User: The target is a GntR family transcriptional regulator from Anaerococcus.

Target sequence: MEDRSVNNEIRNFVAKNIINNFLKNGDKFYDKEFLINKFRVNPSYVDKTYQRLLDEDLIEAKSDYYYMKIDENKRNALIVEFANGYLNEFLKNMNSIGITNEGVYDFVSLRMNANG

Starting binder: GAADDAADVALSPDARGFILRMYGMIYLLRRLARYQSAKKIIALVQAYKKDARKEYDELVAERPEEAPNLRRLYDKNTRHLTAIENAGKRRLQ

Backbone model:
């Protein structure tokens, strides 16, 4: 069974650097030893992250290296993914203190009706 | 008739969470429209509509009995997103 990761530290680091335009299309992507040392993870975790980035078409293999493969559509997709993800974290945090999605839904619905 | 009772199916927690996230994204995009270029806002709305459609389709596939209520809310929120997009397009004219 594929390991489900709720918190992929390396992928999040890369995605945020794409969003902030620190990593640009055509930039050489980080090598394996850099990522192992920076994140203090085993090599298999880095290999899984490379494969995920390849599957998402965010990097590509050229010659002996990986390079960033970014366009504005991919950047905007990451922005909305992270914004939506933060909203999901908000709901999870509310649930953890006993406020259900139904409770949040009722609060938001009342506020939207009051704005009428 | 089928229209009577099918429309009263309550939404699952996942569907409620999805609609709440649509509300949150609509509020975010409306606020960003005050500070971001029209071109950027149009692109962000288009990207989110694509993601939201994908999640909507998955939710309907999982619980088809919820489709009438979920569709109504999804369509309403999509109209809000489209209004933000159209306002951006008018700014470019």
């Amino acid at each position: 069974m594929e390991d489900r990761s709720v918190n992929n530290e390396i992928r999040n680091f890369v995605a945020k650097n794409i969003i902030n335009n620190f990593l640009k299309n055509g930039d050489k992507f980080y090598d394996k030893e850099f990522l192992i040392n920076k994140f203090r993870v085993n090599p298999s975790y880095v290999d899984k992250t490379y494969q995920r980035l390849l599957d998402e078409d965010l990097i590509e293999a050229k010659s002996d290296y990986y390079y960033m493969k970014i366009d504005e559509n991919k950047r905007n997709a990451l922005i909305v993914e992270f914004a939506n993800g933060y909203l999901n974290e908000f709901l999870k945090n509310m649930n953890s203190i006993g406020i259900t999605n139904e409770g949040v839904y009722d609060f938001v619905s009342l506020r939207m009706n009051a704005n009428g | 008739g089928a229209a009577d009772d099918a429309a009263d199916v309550a939404l699952s927690p996942d569907a409620r969470g999805f609609i709440l996230r649509m509300y949150g994204m609509i509020y975010l995009l409306r606020r960003l429209a005050r500070y971001q270029s029209a071109k950027k806002i149009i692109a962000l709305v288009q990207a989110y509509k694509k993601d939201a459609r994908k999640e909507y389709d998955e939710l309907v596939a999982e619980r088809p009995e919820e489709a009438p209520n979920l569709r109504r809310l999804y369509d309403k929120n999509t109209r809000h997103l489209t209004a933000i997009e159209n306002a951006g397009k008018r700014r470019l004219q």

Expert: None of the binders discussed here has been made or tested, so every structure and binding effect is a prediction.

User: With the starting binder as the reference, what does L20->Q/R21->N do?

Expert: It is predicted to impair binding. In the reference, L20 on binder helix 2 nestles among target L91, N101, V104, Y105 and V108, while binder R21 hydrogen-bonds to target N84 and lies along L87 and N88. The variant cannot be placed reliably, so its contacts are unknown. Polar amides probably suit this largely greasy surface poorly.

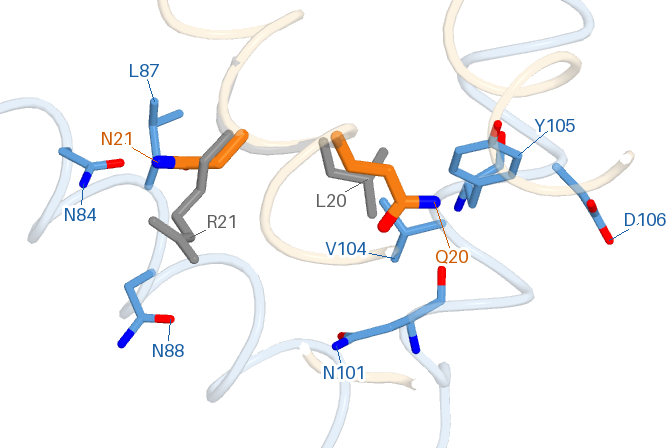
L20->Q/R21->N laid onto the reference pose, with old side chains gray, new ones orange and target residues, including N84, L87 and Y105, blue. Here and below, any dashes link polar atoms that lie close in one sampled model; a bond that most other predictions lack is treated as absent in the text.

User: What about L20->F/G24->L?

Expert: This variant outperforms in silico and becomes the reference. Binder G24 only grazes target L87, whereas leucine reaches L87, L91 and V108. Binder F20 keeps target N101 and Y105 and adds E102, but leaves L91, V104 and V108. Filling the hydrophobic gap beside the glycine plausibly helps, though neither edit is seen alone.

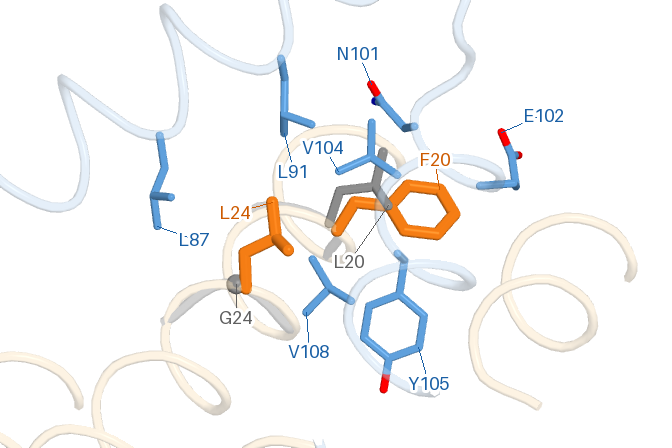
L20->F/G24->L near target L87, L91, Y105 and V108, with the old binder laid onto the new pose.

User: How does A3->H/K40->L fare?

Expert: Predicted binding is much weaker. Binder A3, on helix 1, only brushes target Y105 and D106, while K40, on binder helix 3, rests against target N76 and hydrogen-bonds to it. Leucine's side chain cannot make that bond, which may matter, but the variant has no dependable pose to confirm it.

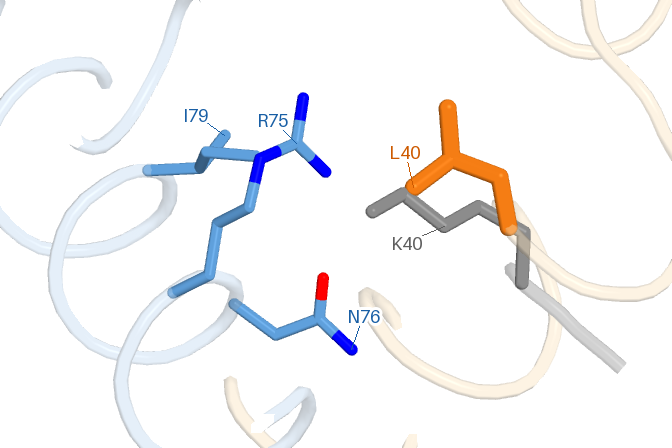
K40->L beside target R75, N76 and I79.

User: And Y23->M/D51->H?

Expert: The pair is predicted to stabilize the complex, and both edits are carried forward. Binder residue 23 touches target Y105 either way. On binder helix 3, D51 meets only target V80, while histidine also reaches E81 and N84, hydrogen-bonding to the latter. The wider contact may contribute, as may removing a negative charge near target E81.

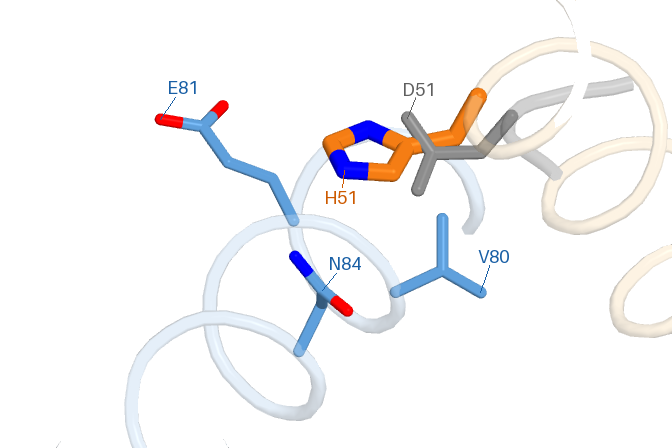
D51->H with target V80, E81 and N84.

User: What happens with R16->K/K40->M?

Expert: It underperforms in silico. Position 16, on binder helix 2, has no lasting target contact as arginine or lysine. In this reference, binder K40 forms a salt bridge with target E72 and a hydrogen bond to N76, and methionine loses both. Losing the charged tip is the likelier cause.

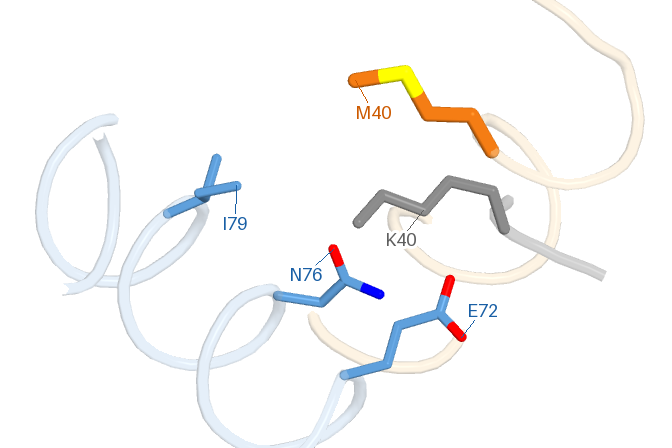
K40->M near target E72, N76 and I79.

User: What is the effect of R16->L/E55->H?

Expert: Predicted binding is weaker, so the reference stands. Binder residue 16 still has no steady hold on the target. E55, on binder helix 3, skims target N84, and histidine loses even that. Such faint contacts do not explain the result.

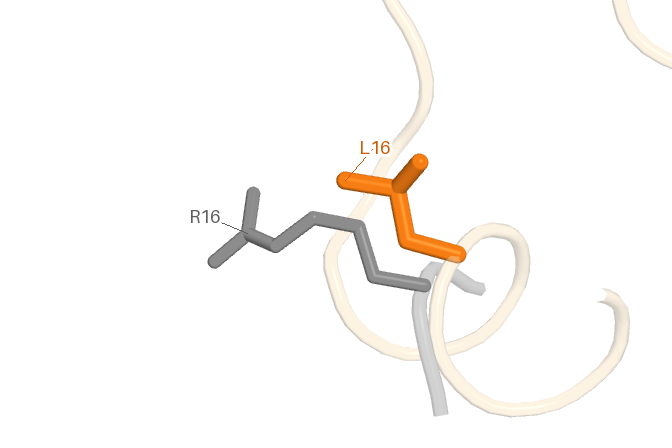
R16->L, with no target residue close enough to be drawn.

User: How about R21->Q/H51->N?

Expert: These edits are predicted to impair binding severely. Binder R21 hydrogen-bonds to target N84 and N88 and stretches across L87 and N88, but glutamine engages only N84, including its backbone. Binder N51 keeps target V80 and the bond to N84, yet loses E81 and the close fit against N84. Both amides still make hydrogen bonds, which suggests that the cost lies in their shorter reach.

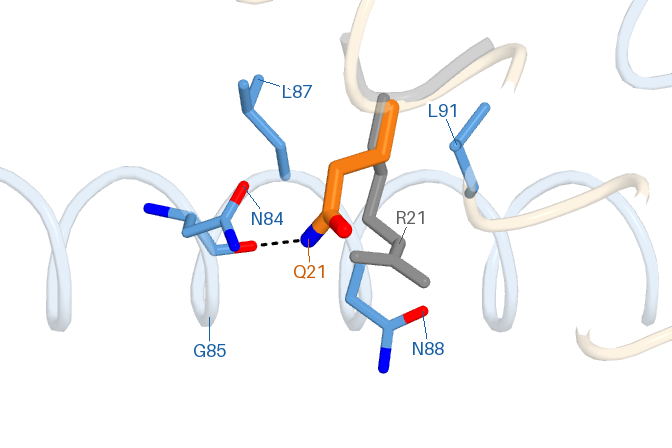
R21->Q with target N84, L87, N88 and L91.

User: What does A43->H/A47->F give?

Expert: It is predicted to destabilize the complex greatly. On binder helix 3, A43 lightly touches target N76, and binder A47 sits against target N76 and V80. No reliable pose emerges for the variant. The helices may lie too close here to admit bulky rings.

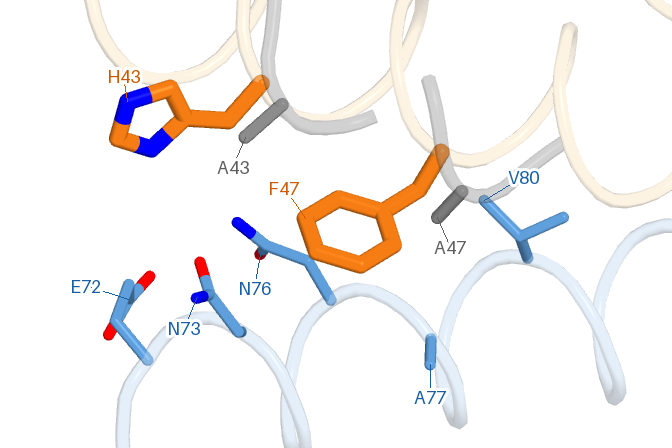
A43->H/A47->F near target N73, N76, A77 and V80.

User: And R16->Y/H51->L?

Expert: Predicted binding is stronger, making this the reference. Where arginine has no steady partner, binder Y16 lies against target N101, E102 and Y105 and hydrogen-bonds to E102. Binder L51 keeps target V80 and N84, giving up E81 and the hydrogen bond.

Nearby contacts shift too. The backbone of binder P13 bonds to target N101, binder I19 meets target Y105, and binder F20 trades target N101, E102 and Y105 for F90. Better seating of helix 2 could explain the gain, although the leucine may also contribute.

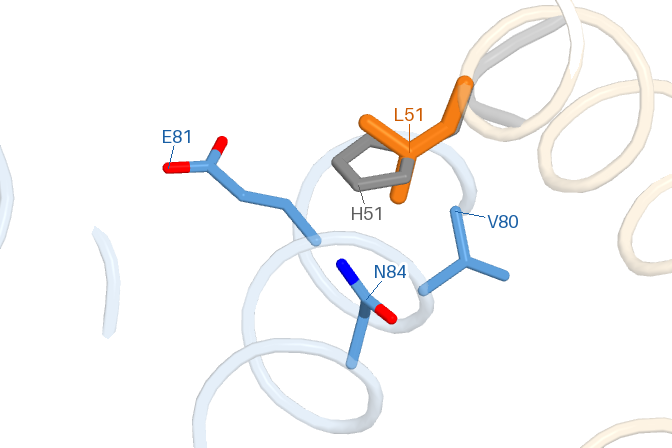
H51->L beside target V80, E81 and N84, with the old binder laid onto the new pose.

User: How does M23->A/L44->V compare?

Expert: It underperforms in silico by a wide margin. Binder M23 now spans target Y105, V108, S109 and M112, and alanine holds none of them. On helix 3, binder L44 presses against target N76, I79 and V80, whereas valine merely brushes N76 and V80. Binder Y16 also slips off target E102 and Y105. Trimming both side chains probably leaves hydrophobic surface uncovered.

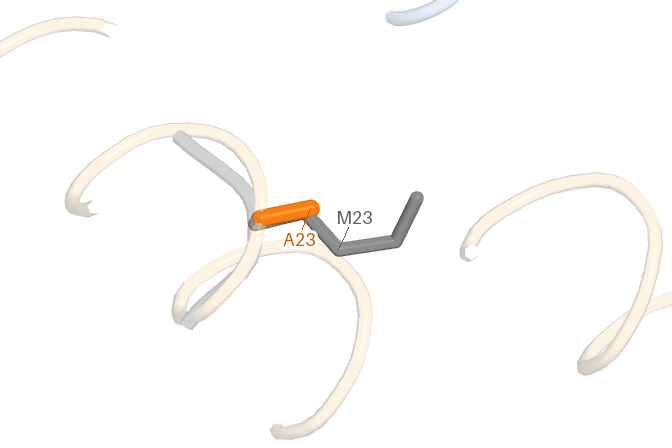
M23->A, with the old binder laid onto the new pose and no target residue close enough to be drawn.

User: What about M23->V/Y48->F?

Expert: This pair is predicted to impair binding. Binder V23 retains only target Y105, while residue 48 on binder helix 3 touches target V80 with or without its hydroxyl. Binder Y16 and I19 lose target Y105, and binder F20 loses target F90. The contacts point to valine's short reach, without proving it responsible.

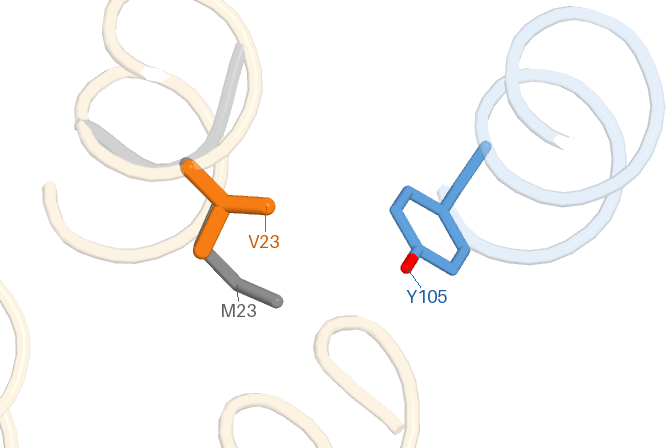
M23->V beside target Y105, with the old binder laid onto the new pose.

User: What comes of M25->V/E55->Y?

Expert: Predicted binding is far weaker. Binder M25, on helix 2, rests on target A83 and L87, but valine scarcely reaches L87. Binder residue 55 hydrogen-bonds to target N84 before and after. The lost methionine contact seems the likelier cause, and beta-branched valine is also less suited to a helix.

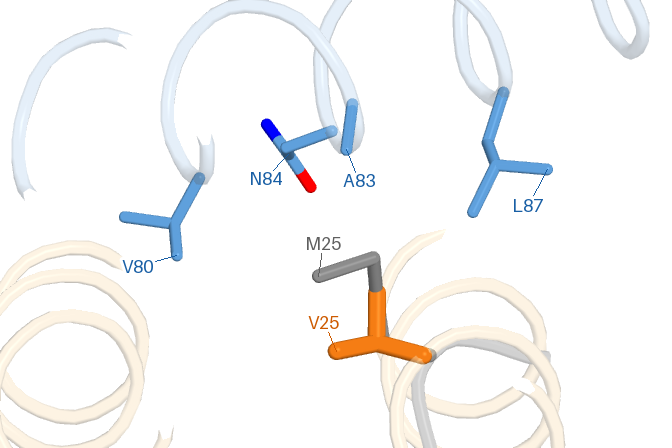
M25->V with target V80, A83, N84 and L87.

User: And P13->K/A47->V?

Expert: The variant is predicted to destabilize the complex. Binder K13 loses the backbone hydrogen bond to target N101 and only grazes N95. Binder V47 keeps target V80 and adds A77. Meanwhile, binder F20 returns to target N101, E102 and Y105 as binder Y16 and I19 lose contacts there. Either edit might be shifting how helix 2 sits.

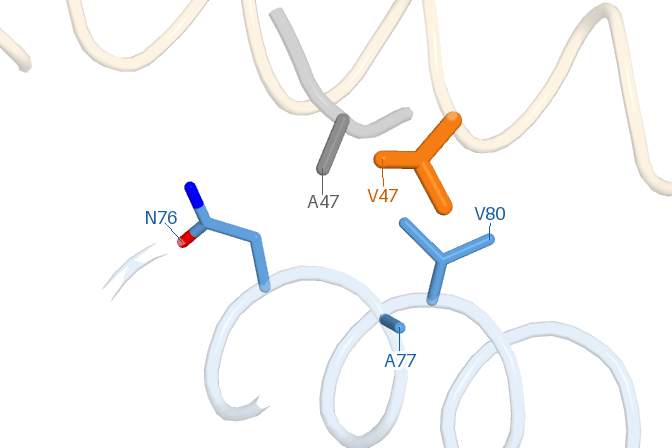
A47->V near target N76, A77 and V80.

User: What does A43->G do alone?

Expert: It is predicted to improve binding and joins the reference. Alanine and glycine both make only glancing contact with target N76, so the contacts do not explain the gain. Removing the methyl group might let the helices settle closer together, but that is conjecture.

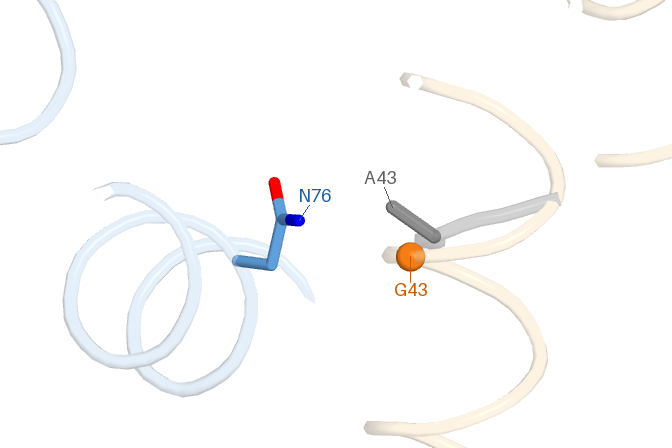
A43->G beside target N76.

User: How does Y16->H/G43->Q fare?

Expert: In silico, it underperforms the reference. Binder H16 hydrogen-bonds to target N101 and E102 but no longer covers Y105, and binder Q43 bonds to target N76. Binder P13, I19 and F20 lose target N101, Y105 and F90, respectively. The new hydrogen bonds apparently do not offset the altered fit, and a larger residue 43 may carry its own cost.

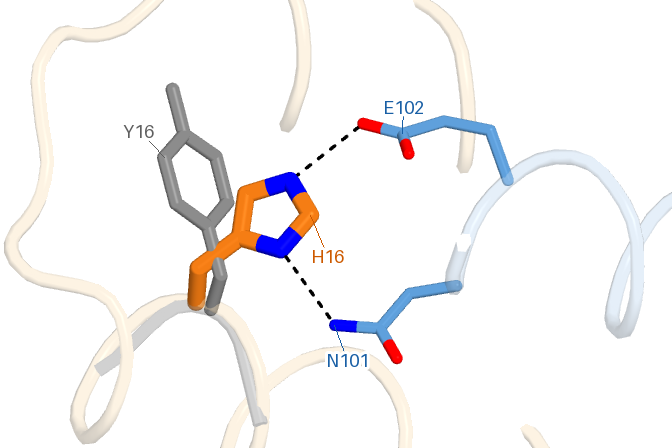
Y16->H near target N101 and E102, with the old binder laid onto the new pose.

User: What happens with D5->R/D8->F?

Expert: Predicted binding weakens. Neither aspartate has a steady target contact. R5, on binder helix 1, forms salt bridges with target E102 and D106 and touches Y105, as does F8 in the following binder loop. However, binder Y16 and I19 lose target Y105, and binder P13 loses its bond to target N101. The new side chains may compete with helix 2 for the same patch.

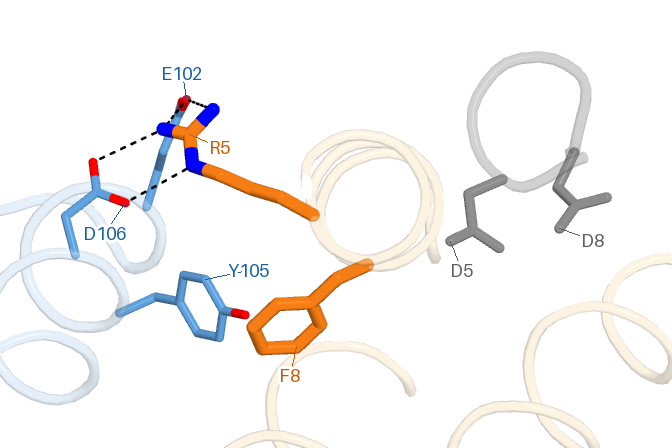
D5->R/D8->F near target E102, Y105 and D106, with the old binder laid onto the new pose.

User: And Y16->K/F20->V?

Expert: Predicted binding is about the same, and the reference stays. Binder K16 replaces the ring's contacts at target N101, E102 and Y105 with a salt bridge to E102. Binder V20 keeps target L91 and V104, loses F90 and V108, and gains Y105. The charge pair may make up for the lost surface, and neither ring appears indispensable.

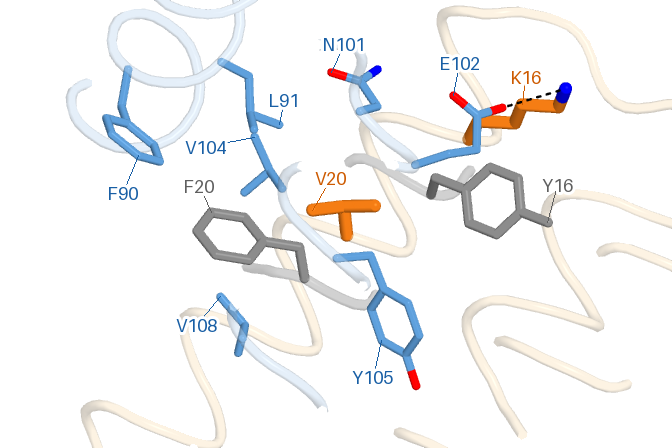
Y16->K/F20->V with target F90, L91, E102, V104, Y105 and V108.

User: Which design is best overall?

Expert: The one carrying R16->Y/L20->F/Y23->M/G24->L/A43->G/D51->L. It far outperforms the starting binder in silico, and its interface is predicted with confidence.

Its sequence: GAADDAADVALSPDAYGFIFRMMLMIYLLRRLARYQSAKKIIGLVQAYKKLARKEYDELVAERPEEAPNLRRLYDKNTRHLTAIENAGKRRLQ

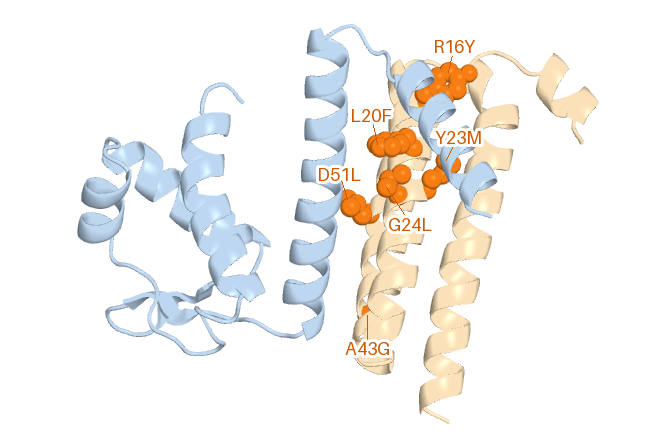
The whole final complex, with the target pale blue, the binder pale orange and side chains that differ from the start as orange spheres.

User: What does this target want from a binder?

Expert: The predictions favor broad hydrophobic coverage from binder helices 2 and 3, though paired edits leave most individual roles inferred. On helix 2, they favor a nonpolar residue at 20, leucine at 24 and long methionines at 23 and 25, together covering the target surface around A83, L87, L91, Y105 and V108. Binder Y16 suits the patch around target E102, and lysine does about as well there when paired with V20.

On helix 3, they favor binder L44, Y48 and L51 along target N76, I79, V80 and N84, with glycine at 43 and alanine at 47 where space seems tight. Long basic side chains supply the polar anchors: binder R21 at target N84, and binder K40 at target E72 and N76.

The predictions disfavor variants that shorten binder residues 21, 23, 25 or 44, remove the charge at 40, or enlarge 43 or 47. They also argue against adding hydrogen bonds or salt bridges at the expense of the contacts helix 2 already makes.